The binder covers a largely helical surface of Rap1 GTPase-GDP dissociation stimulator 1 from Clupeocephala, where leucines, valines and aromatic side chains form a nonpolar patch with charged residues around it.

Target sequence: MKEKQKAFVMDIKDEGRSAVDLAGGAQIVAEHIKSLYQNTEPENEKLLTVFCGMLMNYSNDNDSLQAQLINMGVIPTLVKLLGIHSHNVALTEMCLIAFGNLAELESSKEQFASTNIAEELVRLFQKQTEHEKKEMIFEVLAPLAENDVIKLQLVEAGLVECLLRWWLRL

Starting design, a 74-residue minibinder: MMSKREIVRKFLKSLLDEMEKQKAYNEGSEESDKEEEAIEKLKELMEELEEADDNEEAKEVLEKIIDLIKEYFQ

Folding the sequences together gives this model.
């Protein structure tokens, strides 16, 4: 993780060519995720984890790269990936972080609303037994829920029932 | 770090804010009167939830909240 972040930071420091290199890198990463996301073999899941980590790094606090990734259609692919690989903790956590990063751009909300993200996040929330894991998922849910369509989708997916059952478990 | 009760309150408050926004948009209509009734009921139930002494009291209030939300948002 940190080595790839350091390599990404080093590329940014290279005298203006880093912006073109980052855009090219983001495109390559998105294309690989789109080609590989359905394959659940452990070696492929390791590779997906690397690419999702790179996508997370590209989308971190960078509006231009967030917009590029959104325009390349990664959101529907990542939502499908989350559902397919829900047993893989590292991979799903990287997807969640990427969702939070991409959700910083309001334009992402229409793409999220066009997917079953609400159902997937509620399902994942229900599966977690640890408070910290549930809170991590809520930190993604909350910004998405500022969009009225996604808020309704979350209610329809059973989020209110899910939260209230959690309240009852002292 | 938020407690589970703070998380639940935050989402319920977000729903209440949405209901208030919808009421203001529909001001003067029959729909606005029904929306105001739902808003006041949700506020009351949220207060009852905070005052519940045990899980059976909380469960009864929470089920009423669920029913209200499902009916309102259909």
């Amino acid at each position: 993780m940190k080595e790839k972040q350091k390599a990404f930071v080093m590329d940014i420091k290279d005298e203006g060519r880093s912006a073109v290199d980052l855009a090219g890198g983001a495109q390559i990463v998105a294309e690989h995720i789109k080609s590989l996301y359905q394959n659940t073999e452990p070696e492929n899941e390791k590779l997906l984890t690397v690419f999702c980590g790179m996508l997370m790094n590209y989308s971190n606090d960078n509006d231009s790269l967030q917009a590029q990734l959104i325009n390349m259609g990664v959101i529907p692919t990542l939502v499908k990936l989350l559902g397919i690989h829900s047993h893989n903790v590292a991979l799903t956590e990287m997807c969640l972080i990427a969702f939070g990063n991409l959700a910083e751009l309001e334009s992402s909300k229409e793409q999220f609303a066009s997917t079953n993200i609400a159902e997937e996040l509620v399902r994942l929330f229900q599966k977690q037994t640890e408070h910290e894991k549930k809170e991590m998922i809520f930190e993604v849910l909350a910004p998405l829920a500022e969009n009225d369509v996604i808020k309704l989708q979350l209610v329809e997916a059973g989020l209110v029932e899910c939260l209230l059952r959690w309240w009852l478990r002292l | 770090m938020m407690s589970k009760r703070e998380i639940v309150r935050k989402f319920l408050k977000s729903l209440l804010d949405e209901m208030e926004k919808q009421k203001a948009y529909n001001e003067g209509s029959e729909e606005s009167d029904k929306e105001e009734e739902a808003i006041e009921k949700l506020k009351e139930l949220m207060e009852e939830l905070e005052e519940a002494d045990d899980n059976e009291e909380a469960k009864e209030v929470l089920e009423k909240i669920i029913d209200l939300i499902k009916e309102y948002f259909q």

All structures here are computed, and every statement about binding is a prediction drawn from the modelled interface, not a measurement.

The binder's first helix runs across this patch, from the target's W166 and W167, past F138, to K151 and D148. Its third helix lies against the target's L152, E161, L164 and L168, while its second helix reaches the target's W167.

## Candidate 1: L15E

L15, in the binder's first helix, rests against the target's K151 and is replaced with glutamate. The candidate ranks far worse than the starting design, so leucine stays. The model cannot place this binder reliably, which leaves no new contacts to read. A salt bridge to the lysine might seem plausible, but the position probably needs a nonpolar side chain.

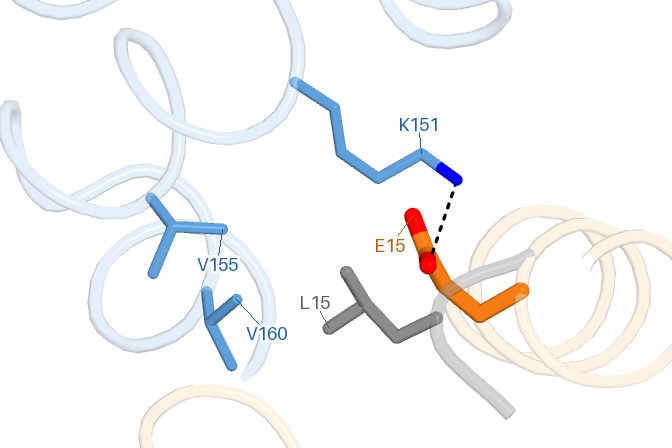
L15E is shown with the old side chain in gray, the new one in orange, and the target's K151, V155 and V160 in blue. These views use one predicted model apiece and draw its polar contacts as dashes; the description keeps to bonds found in a majority of the models.

## Candidate 2: K4S

Serine replaces K4, which sits early in the first helix, touches the target's W166 and W167, and hydrogen-bonds to the backbone of W166 and R169. The modelled interface deteriorates, and the edit is dropped. S4 touches only W166, and the binder's I65 loses contact with the target's L164. Serine is probably too short to reach the backbone groups that lysine uses.

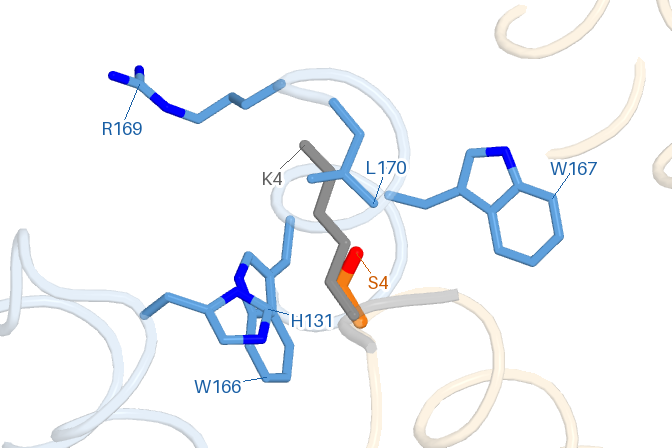
K4S appears beside the target's W166, W167 and R169.

## Candidate 3: R5Y

The binder's next residue, R5, lies against the target's W167 and becomes tyrosine. By the model, this candidate is less likely to bind, and it is set aside. Y5 still meets W167 and the binder's F73 gains the target's V155, but the binder's N55 loses its hydrogen bond to the target's L168 backbone. A rigid ring may fit here less easily than a flexible, positively charged chain.

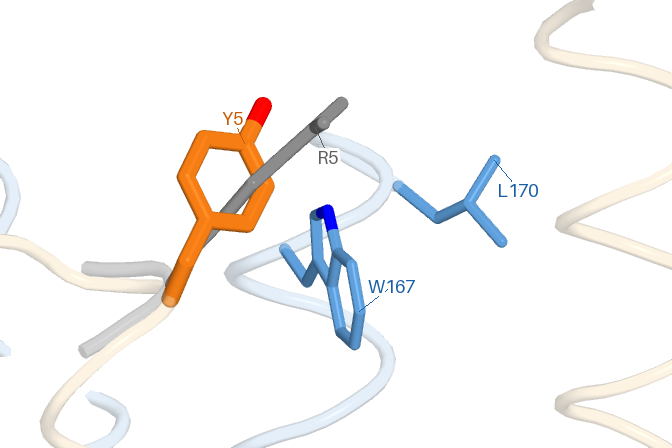
R5Y is drawn with the target's W167 and L170.

## Candidate 4: K4R

Arginine takes the place of K4, the binder lysine that contacts the target's W166 and W167 and bonds to the nearby backbone. The edit is expected to enhance affinity and becomes part of the best design so far. R4 keeps the contact and backbone hydrogen bond with W166 and reaches the target's L170, though the links to W167 and R169 are absent in this model. The binder's E18 also stops leaning on the target's K151. Together with the serine result, this suggests that the position suits a long hydrogen-bond donor.

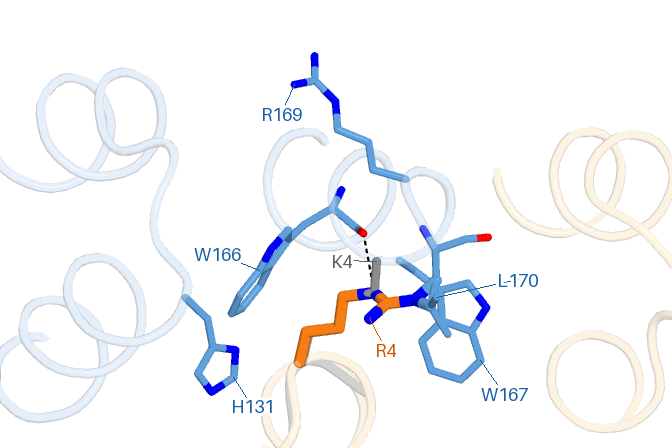
The target's W166, W167, R169 and L170 are shown around K4R.

## Candidate 5: R5K

With R4 in place, the binder's R5, which touches the target's W167, changes to lysine. The modelled interface improves, and K5 is carried forward. It keeps the W167 contact, while farther along the helix E18 settles against the target's D148 and K151. Lysine preserves the charge and flexibility that tyrosine lacks, but the local contacts do not explain its advantage over arginine.

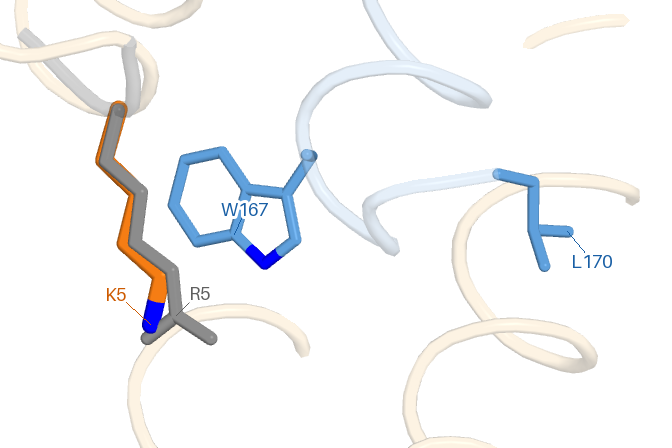
R5K is seen next to the target's W167 and L170.

## Candidate 6: R9W

In the best design so far, R9 of the first helix also touches the target's W167. Changing it to tryptophan makes the design far less likely to bind, by the model, so arginine remains. W9 still meets W167, but its surroundings shift. The binder's R4 trades a backbone hydrogen bond to W167 for simple contact. At the target's L168, the binder loses the N55 hydrogen bond and the K59 contact while A58 moves in. The bulky ring may be unsettling this end of the interface.

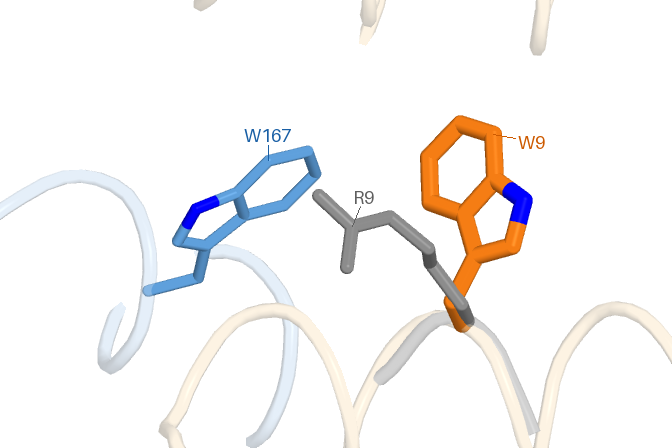
R9W is shown with the target's W167.

## Candidate 7: K10E

This edit reverses the charge of K10, a first-helix residue lying against the target's F138. It is expected to reduce affinity and is not kept. E10 finds no stable partner, the binder's M2 loses its backbone hydrogen bonds to the target's H131 and E135, and the binder's I7 parts from E135. Repulsion between the new glutamate and E135 is a possible cause.

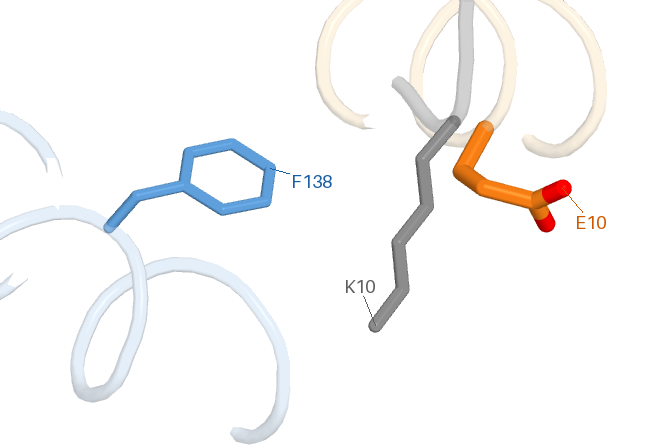
K10E is drawn alongside the target's F138.

## Candidate 8: E18Y

Tyrosine replaces E18, which lies late in the first helix and forms a salt bridge with the target's K151 while sitting close to the negatively charged D148. The candidate ranks far better and becomes the best design so far. Y18 lies against the target's D148, K151 and L152, and the binder's F73 gains contact with the target's V155. Relief of charge repulsion and the ring's broader surface probably outweigh the lost salt bridge.

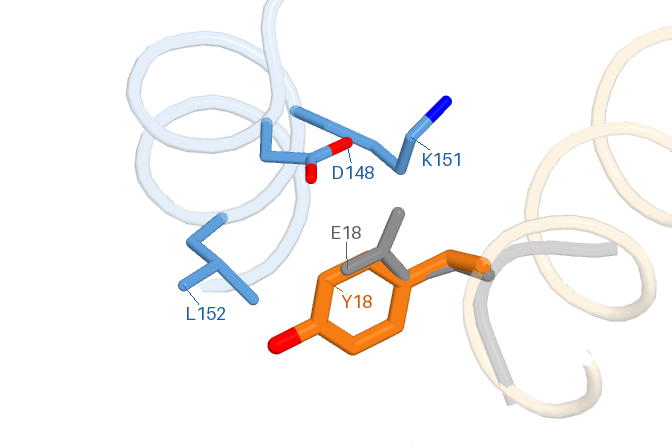
E18Y appears with the target's D148, K151 and L152.

## Candidate 9: F11E

F11, midway along the first helix, sits among the target's F138, V155, L159, V160 and L163. With glutamate in its place, the modelled interface deteriorates sharply, and the edit is discarded. E11 forms a salt bridge with the target's K151 but retains only L163 of the old partners, and the binder's R4 loses its hydrogen bond to the target's W167 backbone. An ion pair apparently cannot repay the loss of so much nonpolar contact.

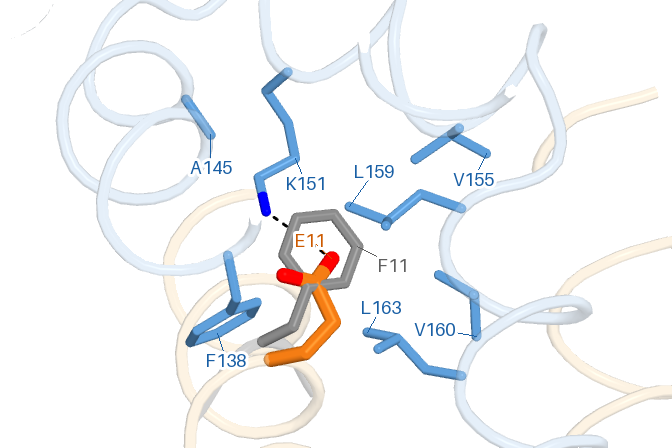
F11E is shown among the target's F138, K151, V155, L159, V160 and L163.

## Candidate 10: M1T

The binder's first residue, M1, lies in a loop and only grazes the target's E135. Threonine here leaves the ranking about the same, and methionine is retained. T1 is just as marginal a neighbor to E135, which suggests that this side chain contributes little.

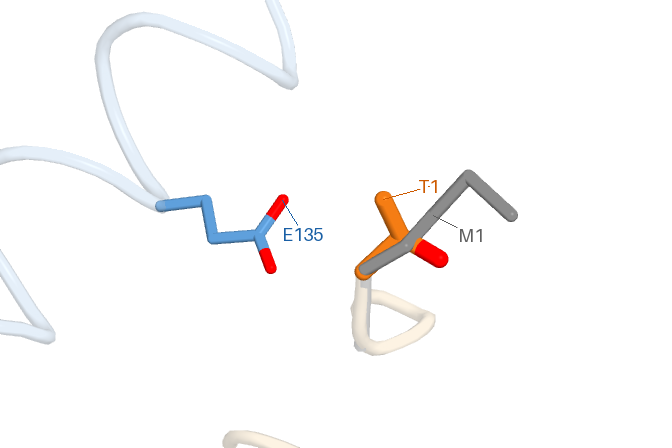
M1T is pictured with the target's E135.

## Candidate 11: K10A

The binder's K10, which touches the target's F138, is now shortened to alanine. Predicted affinity is essentially unchanged, and the best design so far keeps lysine. A10 still reaches F138, although the binder's F11 no longer does. The positive charge therefore seems dispensable, and the earlier cost of glutamate more likely comes from adding a negative one.

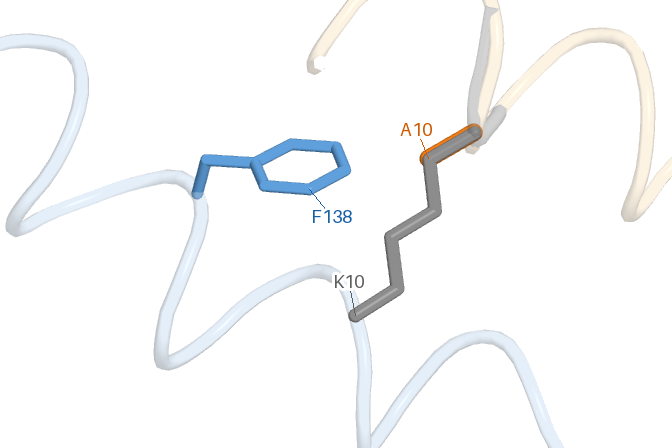
The target's F138 is drawn next to K10A.

## Candidate 12: F11I

Isoleucine replaces the binder's F11 in the nonpolar pocket formed by the target's F138, V155, L159, V160 and L163. A large reduction in affinity is expected, so phenylalanine stays. I11 touches F138 and L163 but misses the rest. Hydrophobic character alone appears insufficient, as the shorter, branched side chain does not span the pocket.

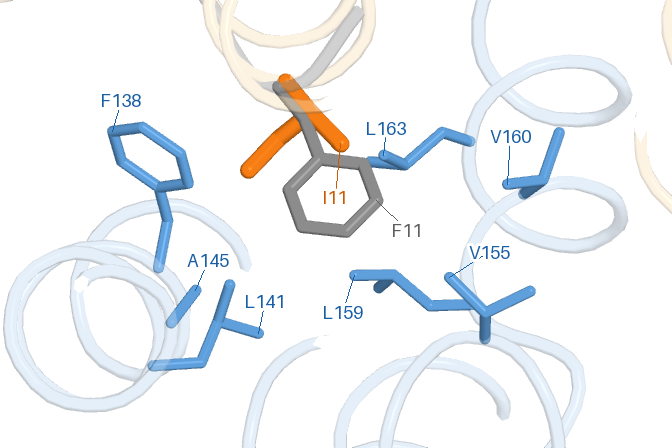
F11I is seen with the target's F138, V155, L159, V160 and L163.

## Candidate 13: M2L

M2, in the binder's opening loop, hydrogen-bonds through its backbone to the target's H131 and E135, and changes to leucine. By the model, the candidate is about as likely to bind as before, and it is not adopted. L2 makes the same bonds, presumably because main-chain interactions depend little on which of these side chains is attached.

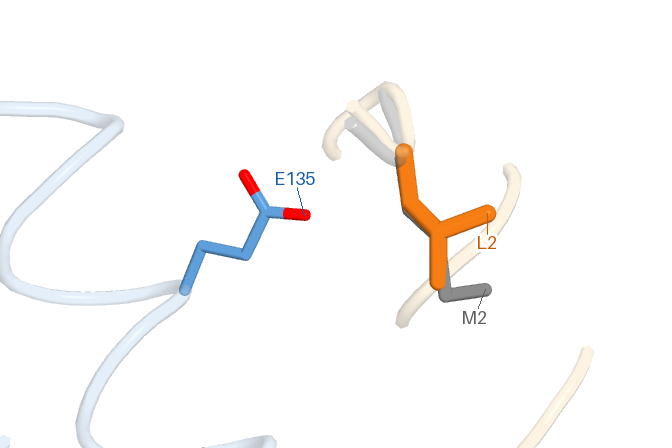
M2L is shown near the target's E135.

## Candidate 14: L15K

Lysine replaces the binder's L15, the leucine resting on the target's K151. This candidate ranks far worse and is dropped. The binder adopts a different placement, with K15 touching the target's L168 and hydrogen-bonding to its backbone. Repulsion from K151 could contribute, but since glutamate also fares badly, the simpler inference is that this position tolerates charge of either sign poorly.

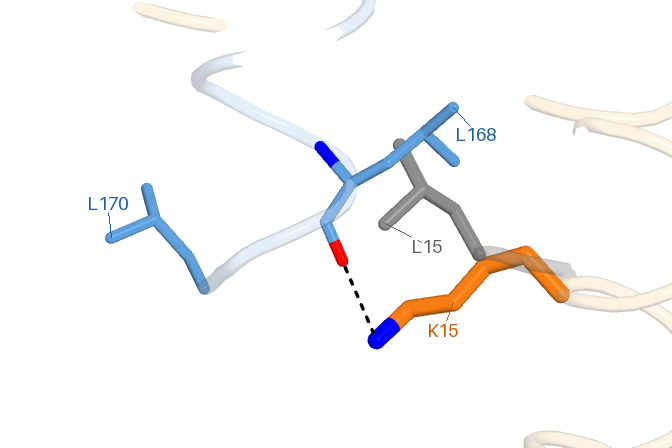
L15K is drawn with the target's L168 and L170, with the old binder superimposed on the new pose.

## Candidate 15: F11M

The binder's F11, whose ring reaches from the target's F138 and L163 to V155, L159 and V160, becomes methionine. The modelled interface deteriorates, and phenylalanine is again retained. Like isoleucine, M11 contacts only F138 and L163. Its flexibility may account for the milder penalty, though the contacts do not distinguish the two.

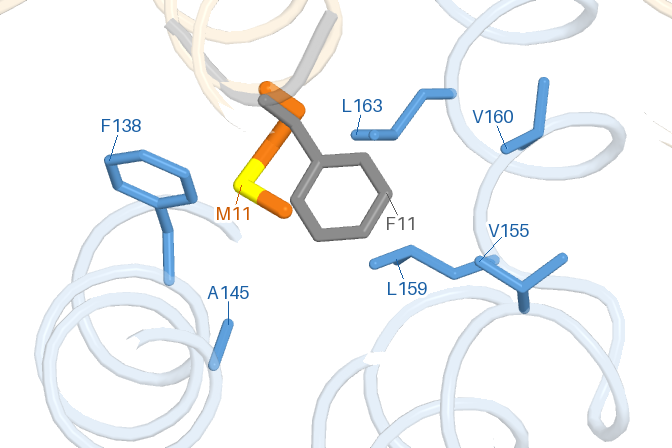
F11M appears among the target's F138, V155, L159, V160 and L163.

## Candidate 16: L62S

In the third helix, L62 touches the target's L164, W167 and L168 and is exchanged for serine. The model makes this candidate more likely to bind, and the edit is carried forward. S62 touches only L164. Elsewhere, the binder's L15 and E50 gain contacts with the target's V155 and W167, respectively, while the binder's S14 loses its hydrogen bond to the target's K151. A smaller side chain may let the helices settle more comfortably on the surface.

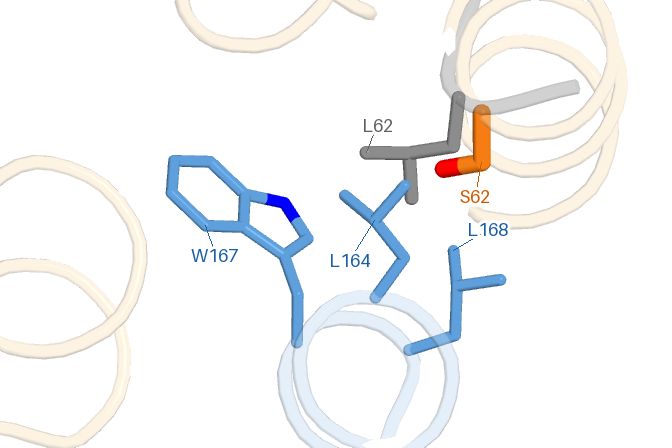
L62S is shown with the target's L164, W167 and L168.

## Candidate 17: K59R

Arginine replaces K59, a third-helix residue lying against the target's L168. The ranking hardly moves, so lysine stays. R59 makes the same contact, and either long, positive side chain seems to serve.

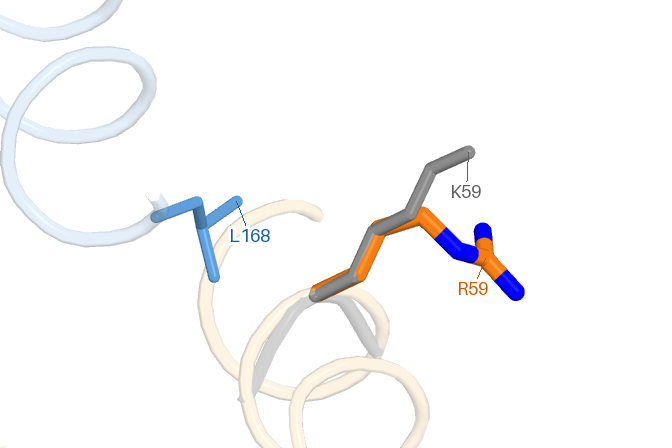
K59R is drawn beside the target's L168.

## The resulting design

The best design overall is candidate 16, which carries K4R, R5K, E18Y and L62S. It ranks far better than the starting design, and its interface is predicted with confidence.

Final sequence: MMSRKEIVRKFLKSLLDYMEKQKAYNEGSEESDKEEEAIEKLKELMEELEEADDNEEAKEVSEKIIDLIKEYFQ

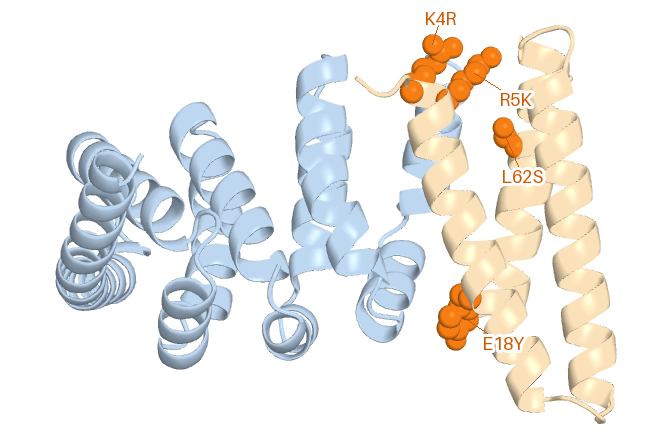
The whole final complex is shown with the target in pale blue, the binder in pale orange, and the side chains that differ from the start as orange spheres.

## What this target wants from a binder

The predictions favor a first helix with a nonpolar center. Binder position 11 does best with phenylalanine, which spans the target's F138, V155, L159, V160 and L163, and position 15 favors leucine over either charge. At position 18, tyrosine against the target's D148, K151 and L152 is strongly preferred to glutamate. Near the target's W166 and W167, the model favors long, positive binder side chains: arginine at 4, lysine at 5 and arginine at 9.

On the third helix, serine is preferred to leucine at 62. The binder's I7, V8, I65, I66 and F73 add nonpolar contact, and its K21 and K70 form salt bridges with the target's D148 and E161, though no edit tests these positions. Binder positions 1, 2 and 59 tolerate the replacements tried, and position 10 accepts alanine.

The predictions argue against smaller or charged residues at binder position 11, charge at 15, glutamate at 10 or 18, a short side chain at 4, and bulky aromatic rings at 5 or 9.